Client: The target is a bacterial HK97 gp10 family phage protein: MTSLTTLRLVSAKRKPLSNPTLQRRHKLARKLAEQIEVARAYTEGRSHTVTRTKLITTADGIRQTVESARRVKEWFWSVEGGKVNLSVRYGSKPLELAKGKNAIELNQASEIVPTLELIKNAVVAGELDEAIAAASNKLRDGFKK

The starting design is a 63-residue minibinder: SYEELLELMEYMQEKMEKLEEQKEEIEESDEDPEEQEEAIDELEEEIEDAEDVMDEIEIEMQQ

The predicted pose of the binder on its target:
Amino acid sequence: MTSLTTLRLVSAKRKPLSNPTLQRRHKLARKLAEQIEVARAYTEGRSHTVTRTKLITTADGIRQTVESARRVKEWFWSVEGGKVNLSVRYGSKPLELAKGKNAIELNQASEIVPTLELIKNAVVAGELDEAIAAASNKLRDGFKK
Amino acid sequence: SYEELLELMEYMQEKMEKLEEQKEEIEESDEDPEEQEEAIDELEEEIEDAEDVMDEIEIEMQQ
């Protein structure tokens, strides 16, 4: 006699509430969080890596995930006069934050983290949805090629 | 079509595996560290691009 008969057993399929706009915001917000940690490490003089999972097939033919370290590509770089440029990216494309503007100029490296945090909040609030949609459309155009 | 998205996803997964393989080969080489870093950076950018395409495919398949 199993005790399972005391439970209300059902047939159910977990269906995610699909909202592409929110999914794309979440993706960009996670990339921004990565950049915040990279920028903190940069200002402290540390290297920073992210654990990436990749799928491998063992000699026995078993597919499994393994962890590998991945270097995070910085979205920011130094320019003359102690200034820093910061380019927010969606995928491999720079995100246009205003028409024709694909970067932010900062006066010093200490401004990188607060600026990334400000951008992340704007993403979560939906302020960048139009820019994100434009970038995602470029990626989706590649489906045909 | 859903079938076309599945085919594209499989293609991207194979591309990702080859890119990771190429990166491992470079990491194991004894070439000039500066050239090695540049090649790895290029491969990591291609990997990120492939991941982003795969993310968009996955979003589309959920529709």
């Amino acid at each position: 006699m199993t005790s399972l008969t005391t439970l209300r057993l059902v047939s159910a399929k977990r269906k995610p509430l699909s909202n592409p706009t929110l999914q794309r915001r979440h993706k960009l917000a996670r990339k921004l969080a990565e950049q915040i940690e990279v920028a903190r490490a940069y200002t402290e003089g540390r290297s920073h890596t992210v654990t990436r999972t990749k799928l491998i097939t063992t000699a026995d033919g078993i597919r499994q995930t393994v962890e590998s370290a991945r270097r995070v590509k910085e979205w920011f770089w130094s320019v003359e006069g102690g200034k820093v440029n910061l380019s927010v990216r969606y995928g491999s494309k720079p995100l246009e934050l205003a028409k024709g503007k694909n970067a932010i100029e900062l006066n010093q490296a200490s401004e990188i983290v607060p600026t990334l945090e400000l951008i992340k909040n704007a993403v979560v609030a939906g302020e960048l949805d139009e820019a994100i949609a434009a970038a995602s459309n470029k990626l989706r155009d590649g489906f045909k090629k | 079509s859903y079938e076309e998205l599945l085919e594209l996803m499989e293609y991207m997964q194979e591309k990702m595996e080859k890119l990771e393989e190429q990166k491992e080969e470079i990491e194991e080489s004894d070439e000039d560290p500066e050239e090695q870093e540049e090649a790895i950076d290029e491969l990591e950018e291609e990997i990120e691009d492939a991941e982003d395409v795969m993310d968009e495919i996955e979003i589309e398949m959920q529709q």

Where does it sit?

Consultant: Its two helices lie across a site rich in lysine and arginine, with a hydrophobic patch around target L139 and F143. Helix 2 makes most of the contacts. Every structure and outcome here is a prediction, with no binding measurements behind it.

Client: The first trial is L5->F/M16->V/E51->A/D55->A. In helix 1, L5 touches target F143 and M16 has no steady contact; in helix 2, E51 and D55 form salt bridges with target R52 and K27.

Consultant: Predicted binding is about unchanged. None of the new residues holds a contact, but the binder shifts, bringing its M12 and K15 against target F143 and its D41 to target R52, which may compensate.

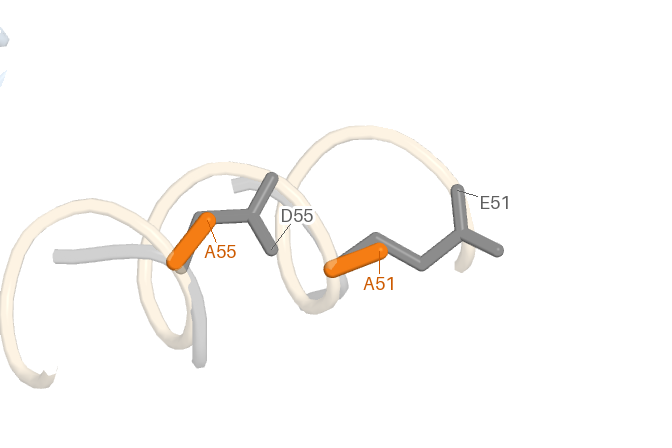
D55->A/E51->A, with the old binder overlaid on the new pose; old side chains are gray, new ones orange and target residues blue, though none is near enough here. Dashes in these pictures mark polar contacts in a single prediction; the description keeps to bonds found in a majority of the models.

Client: What about D41->V/V53->S/E56->Y, in helix 2? D41 pairs with target R71 and V53 touches target F143. E56 reaches target R24 by a salt bridge, Y90 by a hydrogen bond, and S136, L139 and F143 by packing.

Consultant: This is predicted to weaken binding greatly, leaving no reliable placement. Losing E56's network is a plausible cause, though three residues change together.

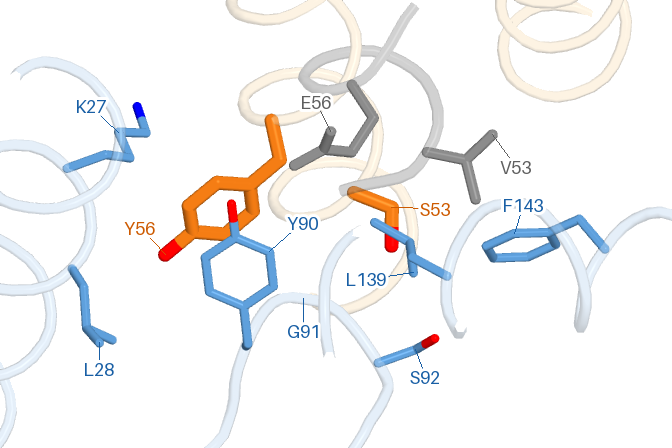
E56->Y/V53->S near target K27, Y90, L139 and F143.

Client: And E45->T/V53->E? E45, in helix 2, pairs with target K73 and R89, while V53 rests on target F143.

Consultant: It scores about level with the start. T45 only grazes target K73, and E53 still meets target F143. A new bridge from binder E44 to target R52 may offset the lost pairs.

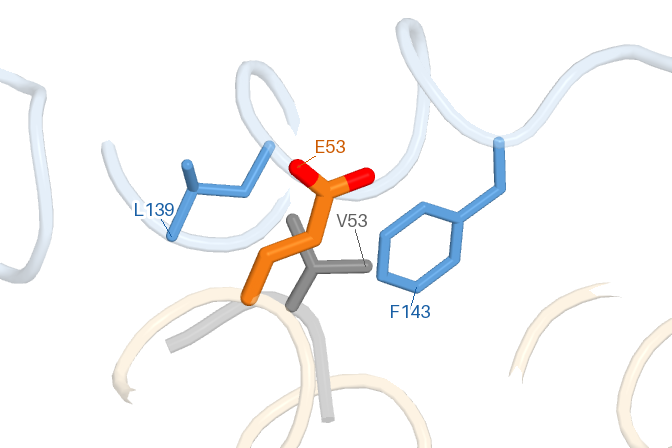
V53->E beside target L139 and F143.

Client: Next is L8->F/E20->N/D49->E/D55->R. In helix 1, L8 and E20 touch target F143 and K54; in helix 2, D49 hydrogen-bonds to target S92 and D55 pairs with target K27.

Consultant: That is expected to reduce affinity. The binder sits differently: F8 and E49 keep contacts, N20 loses its partner, and R55 merely brushes target Q23. Removing two acids and adding a base probably suits this positive surface poorly.

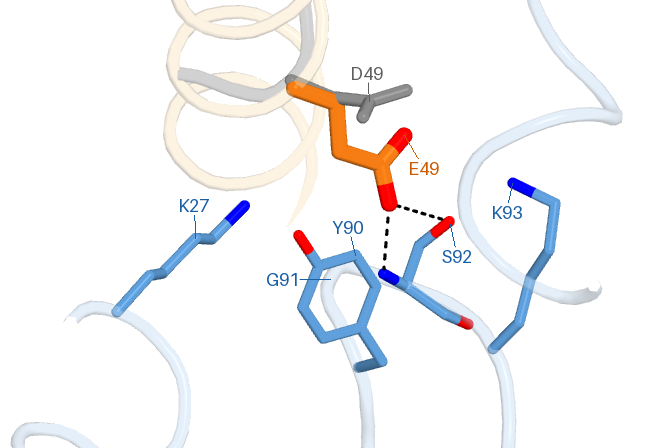
D49->E near target G91 and S92, with the old binder overlaid on the new pose.

Client: How does D41->Y/E56->V fare? D41 pairs with target R71, and E56 with target R24 beside Y90.

Consultant: It scores far below the start, with no dependable pose. Valine can make neither E56's salt bridge nor its hydrogen bond, which may be why.

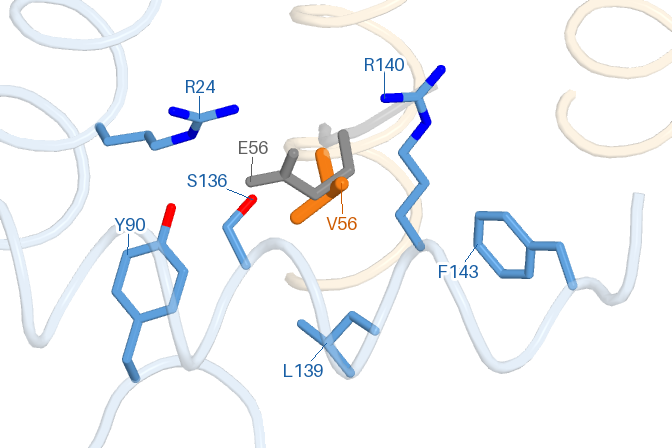
E56->V among target R24, Y90, S136 and F143.

Client: And L8->Y/D41->Y, at the contacts with target F143 and R71?

Consultant: Expected affinity stays similar, so the start remains the current lead. Y8 lies against target G142 and F143, and Y41 against target K73. Tolerance of Y41 here points to E56->V as the previous trial's problem.

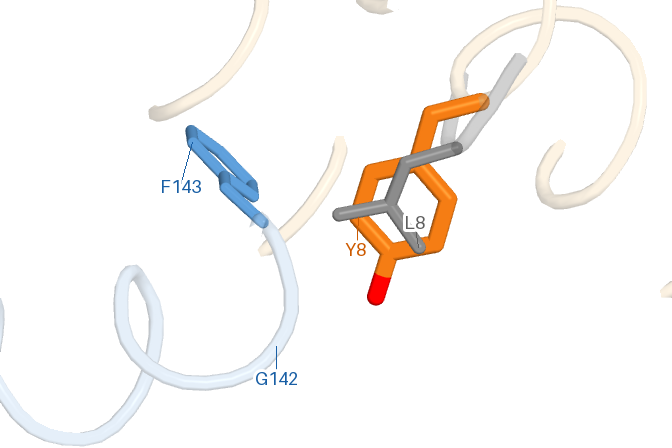
L8->Y beside target G142 and F143.

Client: What of Y11->R/E20->D/E44->D? Y11, in helix 1, has no steady partner, E20 touches target K54, and E44, in helix 2, skims target R70 and R71.

Consultant: This is predicted to improve binding and becomes the current lead. D20 keeps target K54 and adds a salt bridge to target R52. That may explain the gain, since R11 and D44 touch little, but no mutation is isolated.

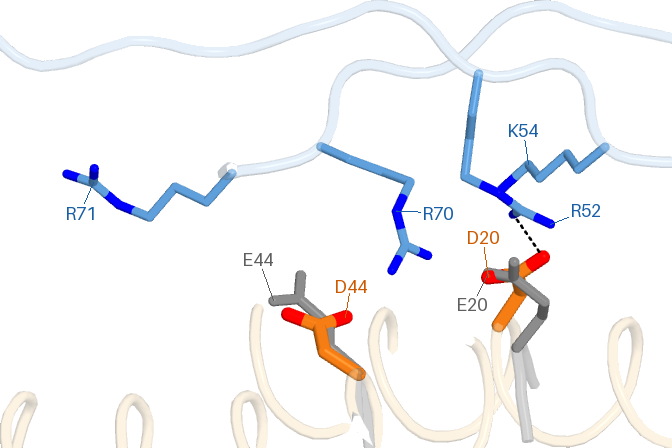
E20->D/E44->D with target R52, K54, R70 and R71.

Client: On that background comes V53->F/D55->E/E56->S. V53 touches target F143, D55 pairs with target K27, and E56 links target R24, Y90 and the hydrophobic patch.

Consultant: It is predicted to impair binding severely, and the placement becomes uncertain. Serine is probably too short to replace E56, though the bulkier F53 could contribute.

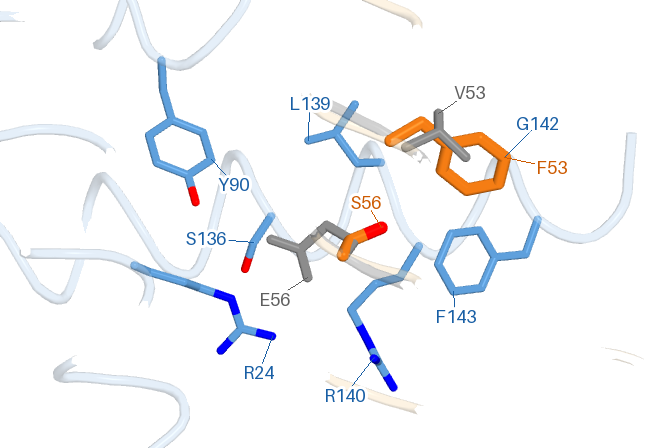
E56->S/V53->F overlaid on the earlier pose, near target R24, Y90 and F143.

Client: And E38->A/V53->E? E38, in helix 2, has no lasting contact; V53 lies on target F143.

Consultant: It scores above the current lead and replaces it. A38 makes no steady contact and E53 keeps target F143, while binder K23, D41 and D44 gain contacts with target A69, R71 and R70, respectively. The benefit may be indirect, and V53->E gives no gain when paired with E45->T.

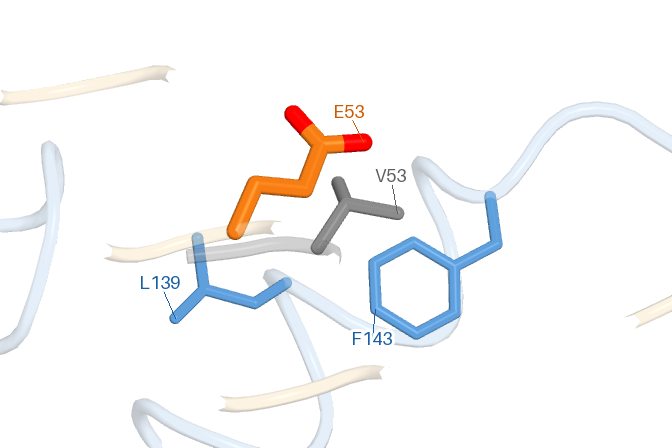
V53->E next to target L139 and F143.

Client: Then D20->K/E53->I? D20 engages target R52 and K54, and E53 touches target F143.

Consultant: This is expected to reduce affinity sharply. The pose shifts, K20 loses contact, and I53 hardly reaches the hydrophobic patch. Repulsion between the new lysine and target R52 and K54 is a likely factor.

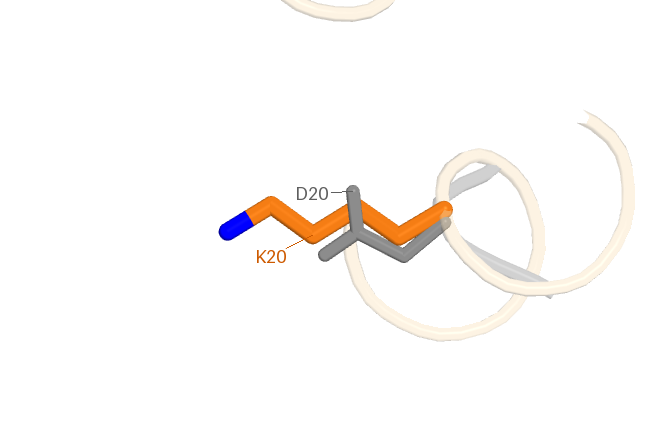
D20->K, with the old binder overlaid on the new pose and no target residue near enough to draw.

Client: What about L8->M/E37->D/D41->E? L8 touches target F143; both helix 2 acids pair with target R71.

Consultant: Predicted binding hardly moves. M8 retains target F143 and D37 still pairs with target R71, perhaps covering for E41, which largely lets go.

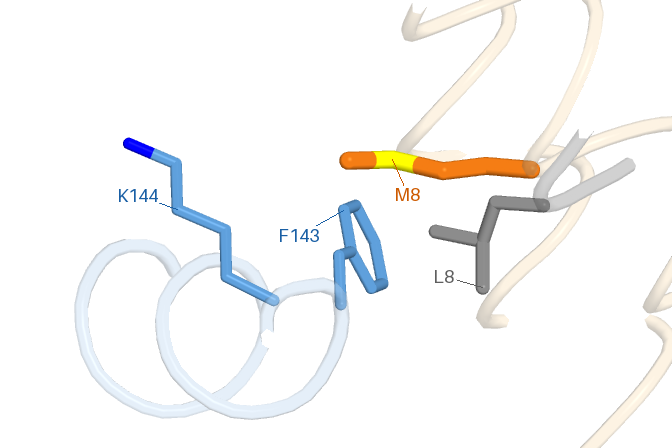
L8->M beside target F143 and K144.

Client: Next, L8->Y/M12->A/E28->A/D41->Y. L8 meets target F143 and D41 pairs with target R71; M12 and E28, in helix 1, lack steady contacts.

Consultant: The set is predicted to strengthen binding and becomes the current lead. Y8 spans target F143 and K144, while Y41 lies against target R71 without the salt bridge. Aromatic rings can pack well along long basic side chains, but these tyrosines bring no gain on the starting design, so the alanines or earlier mutations may matter.

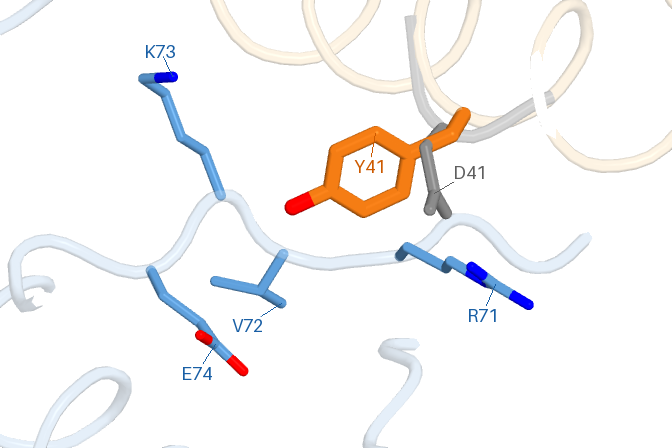
D41->Y with target R71, V72, K73 and E74.

Client: And Y8->Q/R11->L/D49->S/D52->N? Y8 covers target F143 and K144, R11 now hydrogen-bonds to target K144's backbone, D49 touches target S92, and D52, in helix 2, pairs with target K27.

Consultant: It scores below the current lead. Q8 keeps only target F143, L11 disengages, S49 scarcely reaches its partner, and N52 keeps a backbone hydrogen bond but loses the salt bridge. Less packing and less negative charge could both contribute.

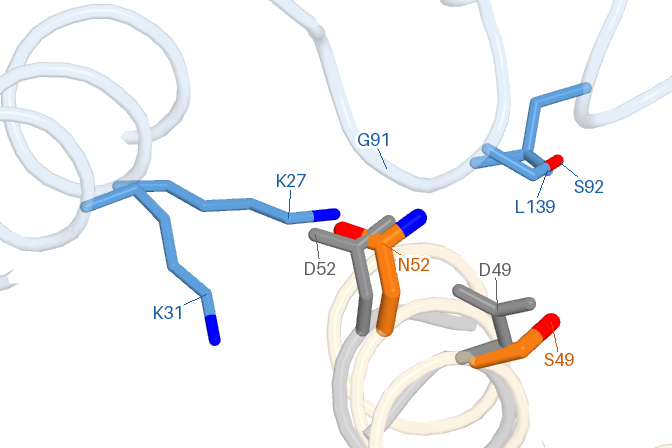
D52->N/D49->S near target K27, K31, G91 and S92.

Client: How about E17->D/E56->Q/I59->W/Q62->L? E17, in helix 1, pairs with target R63, and E56 with target R24 and K27. Late in helix 2, I59 nestles against target P20, Q23 and R24, while Q62 grazes target S18 and Q23.

Consultant: That is predicted to weaken binding greatly, with no trustworthy pose. Every variant replacing E56 fares this way, suggesting its charge matters, although W59 might also crowd its site.

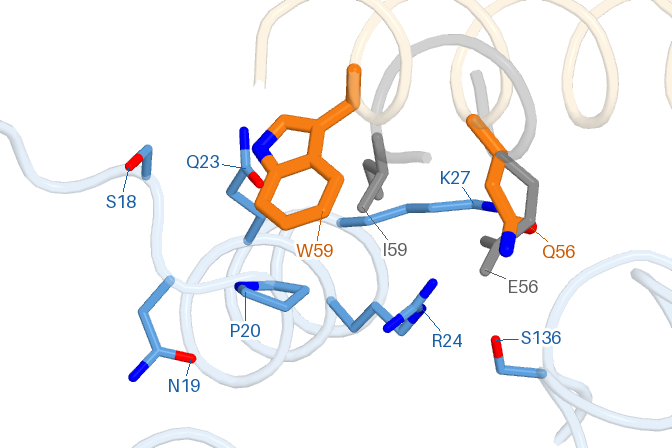
E56->Q/I59->W overlaid on the earlier pose, near target P20, Q23, R24 and K27.

Client: What of E3->M/R11->Y/E48->N/E53->Y? E3, in helix 1, has no steady partner, and R11 bonds to target K144's backbone. In helix 2, E48 pairs with target K31 and R70, and E53 touches target F143.

Consultant: It scores far below the current lead. M3 stays free, Y11 and Y53 touch target K145 and F143, and N48 hydrogen-bonds to target R70 and R71 without salt bridges. Removing three acids probably costs electrostatic attraction.

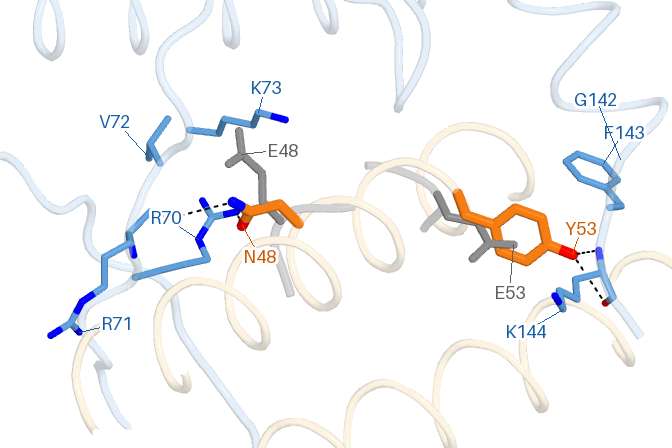
E48->N/E53->Y with target R70, R71, K73 and F143.

Client: And E51->D/I59->N? E51 pairs with target R52 and R70; I59 covers target P20, Q23 and R24.

Consultant: This is predicted to impair binding severely. In a shifted pose, D51 loses both bridges and N59 retains only target Q23. Since E51->A is tolerated in the first trial, lost I59 packing may matter more, though the backgrounds differ.

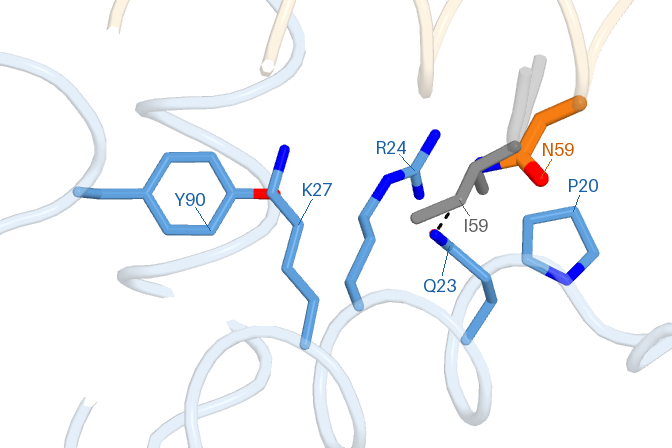
I59->N beside target P20, Q23 and R24.

Client: What about Y8->W/I57->M? Y8 touches target F143 and K144, and I57, in helix 2, also meets target F143.

Consultant: Expected affinity is about the same, so the current lead stays. Both replacements keep those contacts, suggesting this patch accepts some variation in shape.

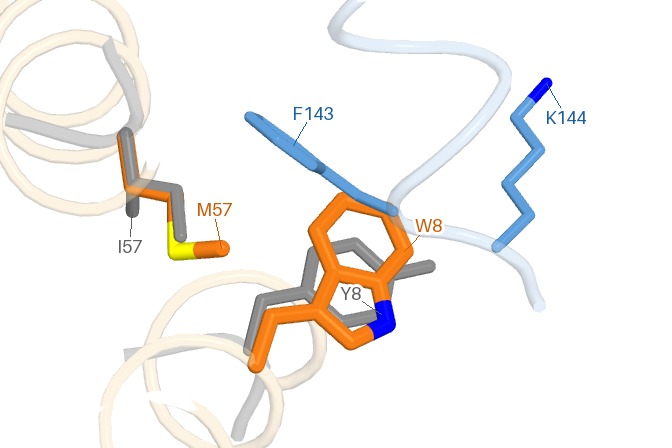
Y8->W/I57->M with target F143 and K144.

Client: Which design is best overall?

Consultant: The one combining Y11->R/E20->D/E44->D, E38->A/V53->E and L8->Y/M12->A/E28->A/D41->Y. It scores far above the start, with a confidently predicted interface: SYEELLEYMERAQEKMEKLDEQKEEIEASDEDPEEQEAAIYELDEEIEDAEDEMDEIEIEMQQ

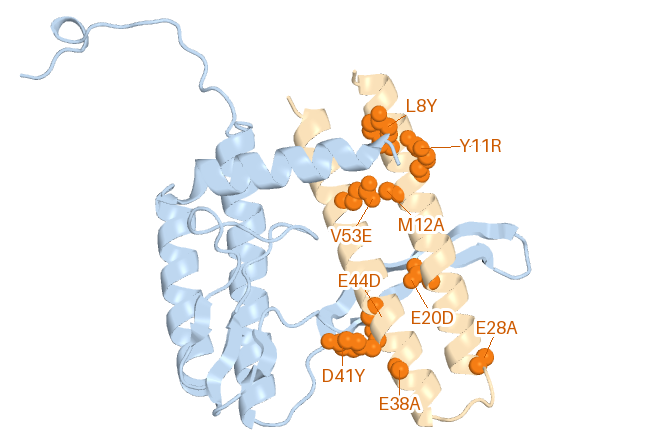
The final complex, with the target pale blue, the binder pale orange and side chains that differ from the start as orange spheres.

Client: So what does this target want from a binder?

Consultant: The predictions favor an acidic helical face with packing at both ends, though mutations come in groups, so individual roles are inferred. The strongest case is for glutamate at binder position 56, linking target R24, K27 and Y90. Acids also suit binder position 20 near target R52, 48 and 51 near target R70, and 52 near target K27.

For packing, they favor isoleucine at 59 against target P20, Q23 and R24, and aromatic or hydrophobic residues at 8 and 57 against target F143. Tyrosine fits at 41, and position 53 needn't be hydrophobic. They argue against replacing E56, putting a small polar residue at 59, adding positive charge at 20 or 55, or stripping the acids around 48 to 53.